Nanobody variants against a chemoreceptor zinc-binding domain-containing protein

A protein surface that mixes charged and oily side chains poses an awkward chemical problem: a binder must cover the nonpolar parts without stripping water from charges it cannot pair. The target here, a chemoreceptor zinc-binding domain-containing protein, presents such a surface, built mostly from helices. The binder is a nanobody of 115 residues. All structures here are computed models, and the binding outcomes are predictions drawn from them, not measurements.

The target sequence is: MSGLSTSAMDKRPFKGKGGSEGMSQWVLEWQHRNARALERVVRDMEAVAQESKRMPGSQWYLYLHSRKDTGQRFLMWRSYGARKHVHVSWDRMKAMLERMDASAREHYEEVNLMAQLLNAKEKAARTALNLANALLEGSEE

The starting nanobody is: QLQLVESGGGLVQAGGSMRLSCAASRNIPNNKMGWHRQAPGKQRELVARIYVGQTFYADSVKGRFTISRDNTKNTVYLQMNSLKVEDTAVYYCAAFVSDEMETYWGQGTQVTVSS

Folding the sequences together gives this model.
Amino acid sequence: MSGLSTSAMDKRPFKGKGGSEGMSQWVLEWQHRNARALERVVRDMEAVAQESKRMPGSQWYLYLHSRKDTGQRFLMWRSYGARKHVHVSWDRMKAMLERMDASAREHYEEVNLMAQLLNAKEKAARTALNLANALLEGSEE
Amino acid sequence: QLQLVESGGGLVQAGGSMRLSCAASRNIPNNKMGWHRQAPGKQRELVARIYVGQTFYADSVKGRFTISRDNTKNTVYLQMNSLKVEDTAVYYCAAFVSDEMETYWGQGTQVTVSS
Repeated sequence: MSGLSTSAMDKRPFKGKGGSEGMSQWVLEWQHRNARALERVVRDMEAVAQESKRMPGSQWYLYLHSRKDTGQRFLMWRSYGARKHVHVSWDRMKAMLERMDASAREHYEEVNLMAQLLNAKEKAARTALNLANALLEGSEE
Repeated sequence: QLQLVESGGGLVQAGGSMRLSCAASRNIPNNKMGWHRQAPGKQRELVARIYVGQTFYADSVKGRFTISRDNTKNTVYLQMNSLKVEDTAVYYCAAFVSDEMETYWGQGTQVTVSS
């Protein structure tokens, strides 16, 4: 396998001038960028989860889940229960929110949109980070 | 009760820069905060908003204005660059306090951009 094109989507290993160093500066910069993005998103997810516990009614809160097999983090709504808290879908929450004041309902809607955005950003950054790490491992040989 | 005190407004030439500050009277970390503006004869419009670490900008200011927050000082900032005459308005700070479900407003600060 000879040299790698400069495209970020090219899967082949890339070797620069200078011999056996094994890593492209472009892949390393991309890896660092996505690692920092992931850290920032997770920090924001933690803050959103904490803020959601201050909302009136205390019926629902955002829980920051971690998937053990991939490490993926995502926010999901949970309902406070007498014995245990359970996941609740946004569609079910939306139906129940119709009985709340418009301003409270709008705030829940904004918080949900924020949670969906953060989940998307986490997945994008984690996927890019995993791909960058795979490229860097392939180039070390 | 929450009080919001804006500062940093004034007169600036087109193309210039200005930074607005909004100090909150008590600790409200990560609450939704933002800047709105109202030009003479127009309705108040959202300019920029920060919630947790996510920001939103009106299309008319995107790329020129930057909102940021310092939770240790309970202060939110609006950095305004490449100012245009149409940015002339009274700028209001707003904060939404989620445990009260209340929006608090500052008194406003005048920004005037001359050509």

Residues are numbered sequentially along each chain, not by an antibody scheme. At the start, all three binding loops reach the target. Binder Lys32 in CDR1 and Arg49 in CDR2 form salt bridges with target Glu110. Further along CDR2, the binder meets target residues including Asp44, Val48 and Met114, while CDR3 lies against target Arg54, Pro56, Ala104 and His107.

The mutant bearing Tyr51His is predicted to stick to the target worse than the starting design. Binder Tyr51, in CDR2, rests against target Val111 and Met114, whereas the histidine mutant cannot be placed reliably. A smaller, more polar ring probably covers these nonpolar side chains less well.

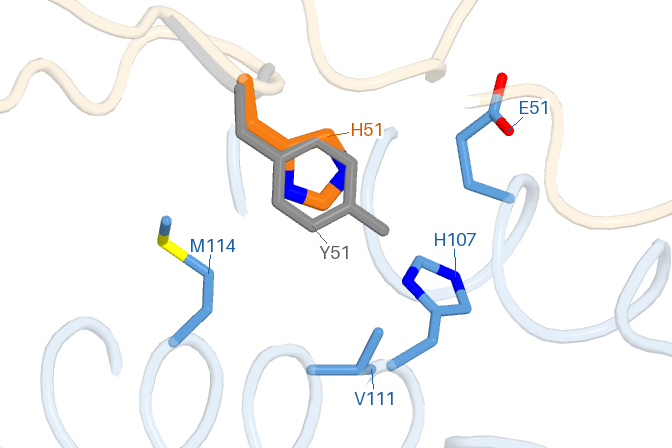
Tyr51His is overlaid on the earlier pose, with the old side chain in gray, the new one in orange and target Glu51, His107, Val111 and Met114 in blue. In every panel, a dashed line is a polar contact in that particular model; the description keeps to bonds found in a majority of the models.

Once Met101Val is in the sequence, predicted affinity is lower. Binder Met101, in CDR3, stretches across target Pro56, Ala104 and His107. The mutant has no dependable modeled position, but short, branched valine plausibly lacks the reach to span them.

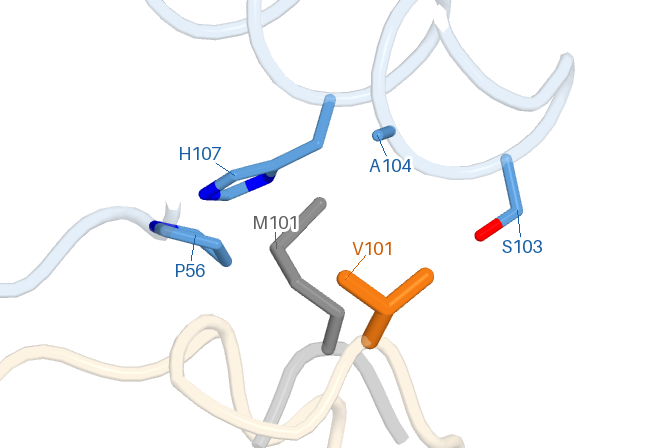
Met101Val is overlaid on the earlier pose beside target Pro56, Ala104 and His107.

Carrying Tyr51His and Ser98Asn together, the binder underperforms the starting design in predicted binding. Binder Ser98, in CDR3, only grazes the target around Glu51, Met55 and His107, and the double mutant's placement is uncertain. Asparagine does not rescue the histidine change, though its own effect is unknown.

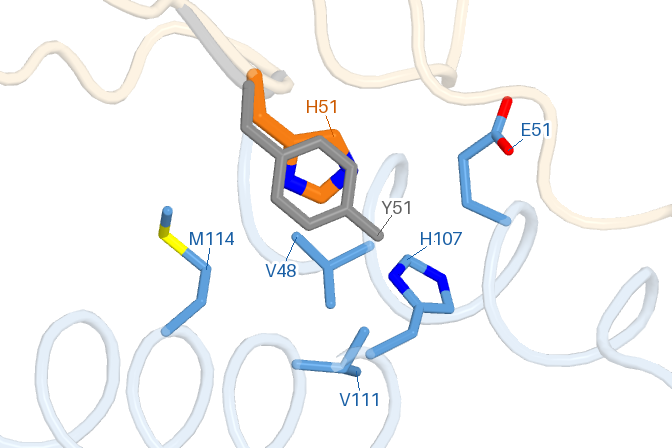
Tyr51His from the double mutant is overlaid on the earlier pose near target Val48, Glu51, Val111 and Met114.

With Asp99Ser, predicted binding goes up. Binder Asp99, in CDR3, leans on target Arg54 without forming a salt bridge. Serine only brushes target Arg54 and Pro56, while binder Lys32 gains a hydrogen bond to target His107. Shedding a poorly paired charge may let the loops settle better. This mutant becomes the best design so far.

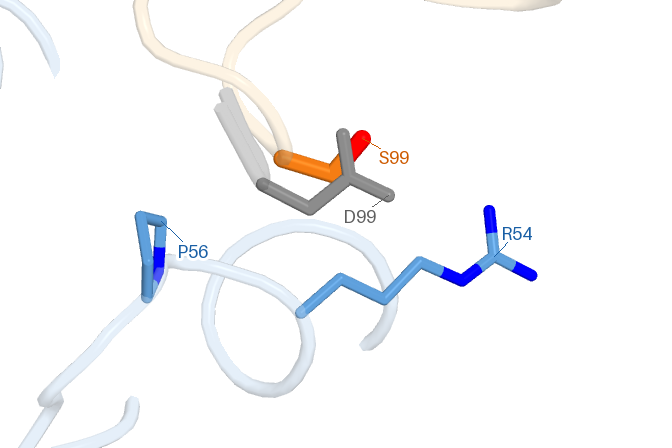
Asp99Ser is shown with target Arg54 and Pro56.

Consider Val52Leu. It is predicted to hurt binding greatly. Binder Val52, in CDR2, sits against target Asp44 and Val48, and with leucine no convincing complex emerges. The longer side chain may be hard to accommodate in the loop as it stands.

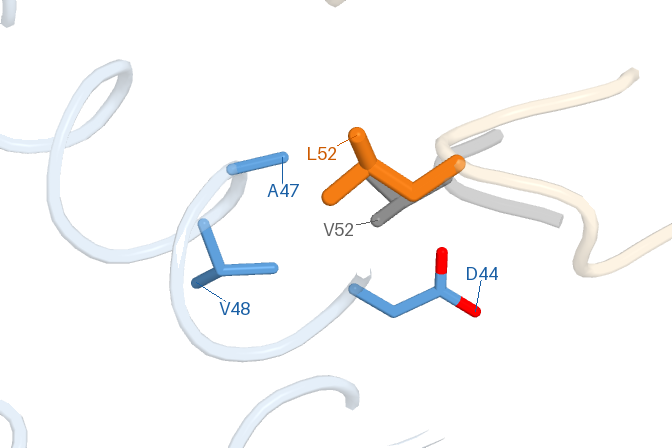
Val52Leu is shown with target Asp44, Ala47 and Val48.

The mutant bearing Lys32Asn is expected to hold the target far more weakly than the best design so far. Binder Lys32 both pairs with target Glu110 and hydrogen-bonds to target His107. Asparagine is neutral and shorter, so it cannot supply the salt bridge, which probably explains why the mutant finds no clear placement.

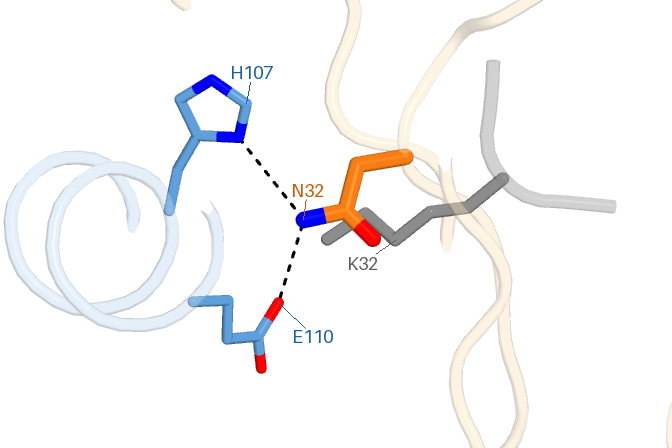
Lys32Asn is shown with target His107 and Glu110.

Once Val52Leu and Gly53Arg are both in CDR2, predicted affinity is much higher. Binder Gly53 hardly reaches target Asp44, but arginine forms a salt bridge with it and lies along target Arg40, despite the like charges of target Arg40 and Arg43. Binder Leu52 now contacts target Val48 and Met114. Elsewhere, binder Met101 picks up target Met55, and binder Gln54 loses its hydrogen bond to target Lys121. Since leucine alone fares badly, the change at position 53 makes the difference, although whether leucine now helps is untested. Both changes are carried forward.

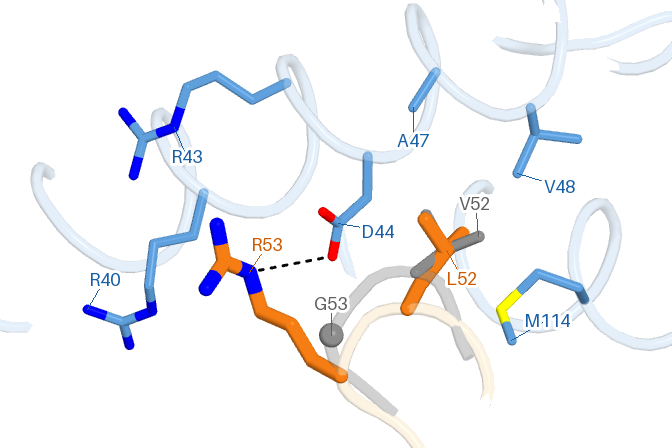
Val52Leu and Gly53Arg are shown with target Arg40, Arg43, Asp44, Val48 and Met114.

Carrying Asn30Arg and Phe96Asn, the binder falls far behind the best design so far in predicted binding. Binder Asn30, in CDR1, hydrogen-bonds to the backbone of target Ala47 and touches target Glu51, while binder Phe96, in CDR3, rests on target His107. The mutant yields no trustworthy complex. The lost ring, the bulky new charge or both could be responsible.

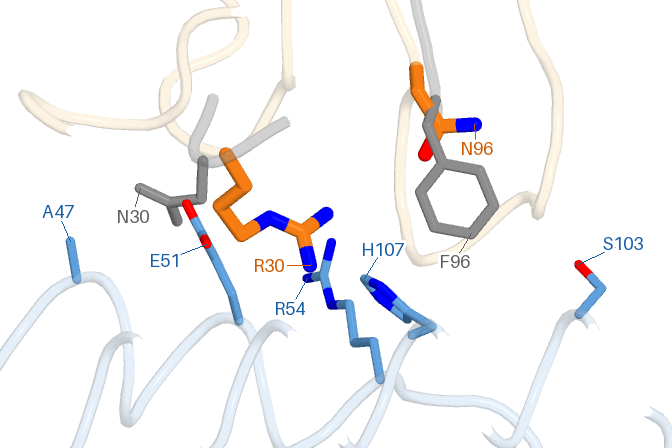
Asn30Arg and Phe96Asn are shown with target Ala47, Glu51, Arg54 and His107.

With Asn30Trp, predicted binding goes down. Tryptophan lies against target Ala47 and Arg54, giving up asparagine's hydrogen bond and its contact with target Glu51. Binder Leu52 also loses target Val48, and binder Met101 loses target Met55, suggesting that the large ring disturbs the wider fit.

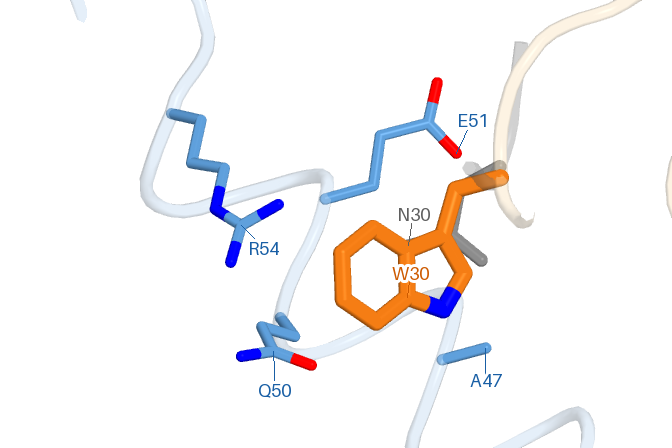
Asn30Trp is shown with target Ala47, Gln50, Glu51 and Arg54.

Take Tyr51Gln together with Phe96His. The pair is predicted to hurt binding severely. In the best design so far, binder Tyr51 hydrogen-bonds to target Glu51 and contacts target Glu110 and Met114, while binder Phe96 meets target His107. The mutant cannot be positioned with confidence. Both changes remove nonpolar surface, a likely cost, but their shares cannot be separated.

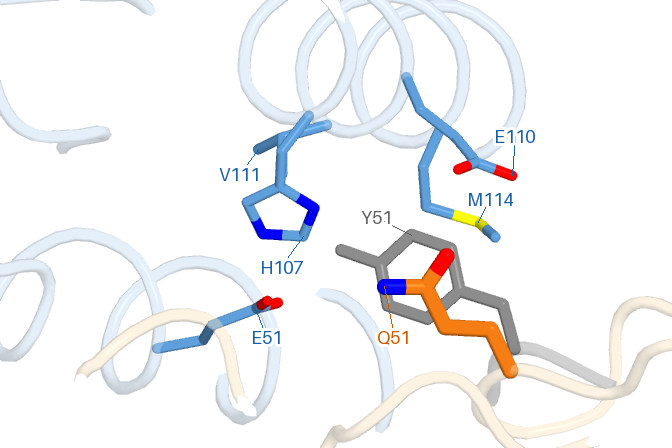
Tyr51Gln is overlaid on the earlier pose near target Glu51, Glu110, Val111 and Met114.

The mutant bearing Arg53Ser is predicted to stick about as well as the best design so far. Serine replaces the salt bridge to target Asp44 with side-chain and backbone hydrogen bonds. Binder Gln54 regains its bond to target Lys121, while binder Asn30 loses contact with target Glu51. Target Asp44 thus seems content with a neutral polar partner. The design keeps Arg53.

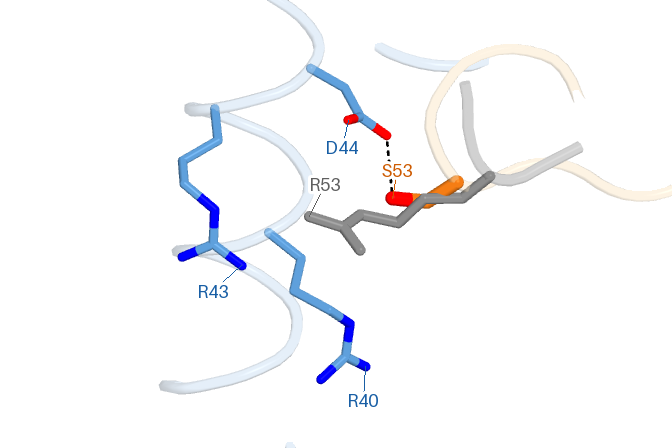
Arg53Ser is shown with target Arg40, Arg43 and Asp44.

Once Tyr51Leu is in the sequence, computed affinity is much lower. Leucine still touches target Met114 but loses target Glu51 and Glu110. Binder Asn31 gains a hydrogen bond to target Glu51, yet binder Lys32 loses its bond to target His107, and binder Leu52 leaves target Val48 and Met114. Nonpolar character alone seems insufficient, and tyrosine's long ring and hydroxyl may also help seat its neighbors.

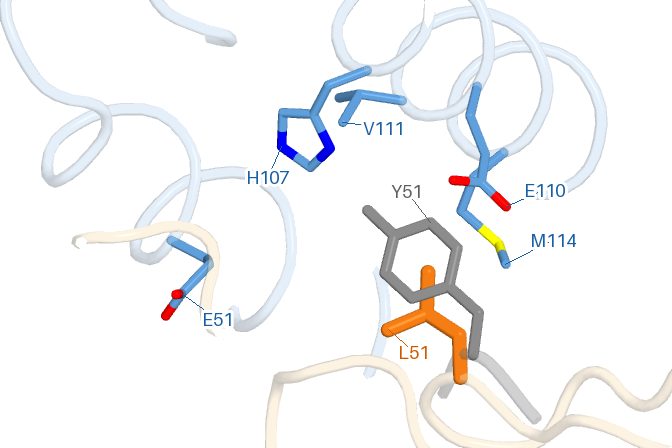
Tyr51Leu is shown with target Glu51, His107, Glu110 and Met114.

Carrying Pro29Trp, the binder is predicted to underperform the best design so far by a wide margin. Binder Pro29, in CDR1, only skims target Arg54, and the mutant has no reliable placement, so contacts do not explain the loss. Proline may shape the loop, or tryptophan may simply be too large.

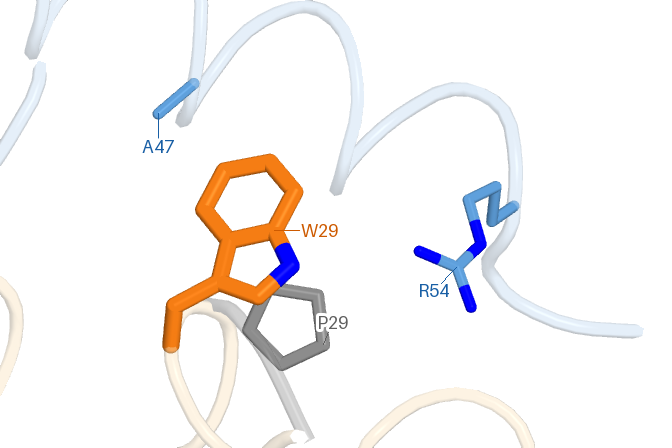
Pro29Trp is overlaid on the earlier pose near target Ala47 and Arg54.

With Arg53Glu and Ser98His, predicted binding drops steeply. Binder Arg53 pairs with target Asp44, and binder Ser98 by now hydrogen-bonds to target Glu51 and nestles against target Met55 and His107. The mutant's arrangement is unresolved. Glutamate could repel the aspartate and histidine could crowd serine's niche, but neither change is tested alone.

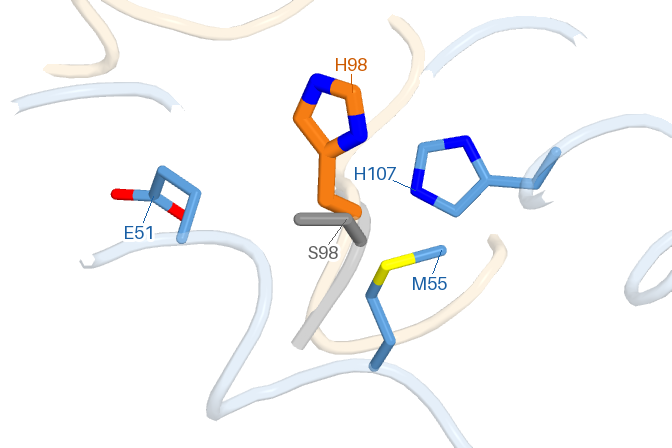
Ser98His is shown with target Glu51, Met55 and His107.

Consider Asn30Ile. It is predicted to help binding. Isoleucine gives up asparagine's contacts with target Ala47 and Glu51 and makes no lasting ones of its own. Instead, binder Asn31 settles against target Glu51 and hydrogen-bonds to it, while binder Leu52 loses target Val48. The benefit is probably indirect, arising from a rearranged CDR1. This change is carried forward.

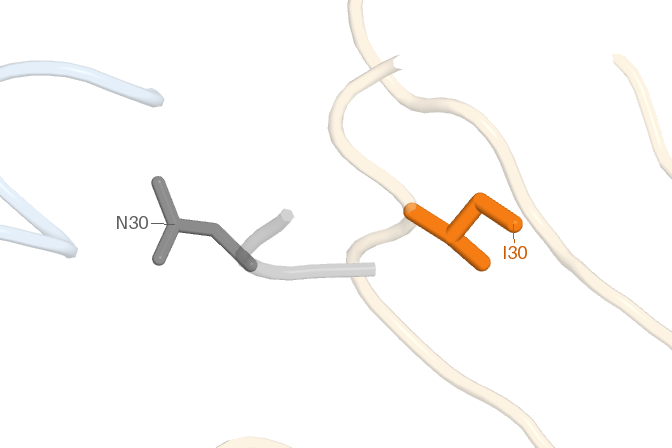
Asn30Ile is shown with the old binder overlaid on the new pose and no target residue close enough to draw.

The mutant bearing Met101Gly is predicted to stick worse than the best design so far. Binder Met101 now spans target Met55, Pro56, Ala104, His107 and Tyr108, whereas glycine merely grazes target Arg54. Binder Ser98 also loses its hydrogen bond to target Glu51 and its contact with target Met55. New hydrogen bonds from binder Asn31 and Ser99 to target Ala47 and Arg54, respectively, apparently cannot make up for the uncovered patch, and methionine stays.

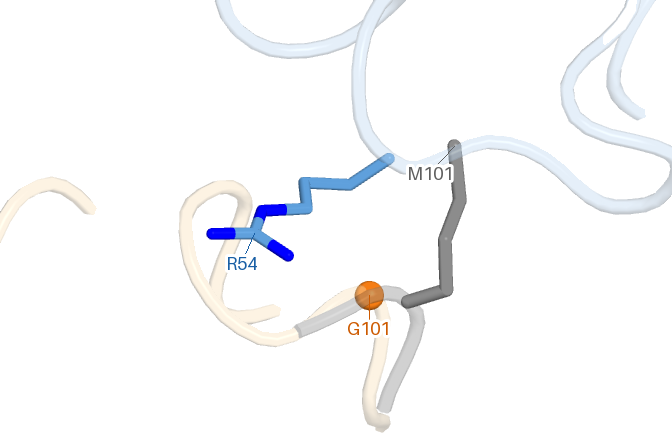
Met101Gly is shown near target Arg54, with the old binder overlaid on the new pose.

The best design overall combines Asn30Ile, Val52Leu, Gly53Arg and Asp99Ser. It is predicted to bind far better than the start, and its interface is modeled with confidence.

Its sequence is: QLQLVESGGGLVQAGGSMRLSCAASRNIPINKMGWHRQAPGKQRELVARIYLRQTFYADSVKGRFTISRDNTKNTVYLQMNSLKVEDTAVYYCAAFVSSEMETYWGQGTQVTVSS

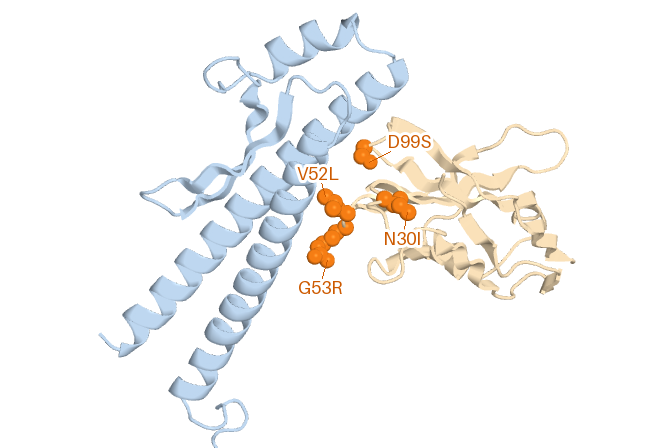
The whole final complex shows the target in pale blue and the binder in pale orange, with side chains that differ from the start as orange spheres.

For this target, the predictions favor nonpolar coverage framed by well-matched polar groups. Binder position 51 prefers tyrosine, which covers target Met114 and bonds to target Glu51, and position 101 prefers a long, flexible, nonpolar side chain across the patch between target Pro56 and His107. Binder Lys32 supplies a positive charge for target Glu110, as does the untested Arg49. Beside binder Leu52, position 53 favors a hydrogen-bond donor for target Asp44, with arginine and serine serving about equally. Binder Phe96 and Ser98 both contact target His107, though their individual worth is not isolated. At the edges, serine is favored over aspartate at binder position 99, and isoleucine over asparagine at 30.

The predictions argue against tryptophan at binder position 29 or 30, shortening Met101, replacing Lys32 with a short neutral residue, and trading Tyr51 for something smaller. They also favor judging neighbors together, since leucine at binder position 52 fares poorly next to glycine yet belongs to the best design next to arginine.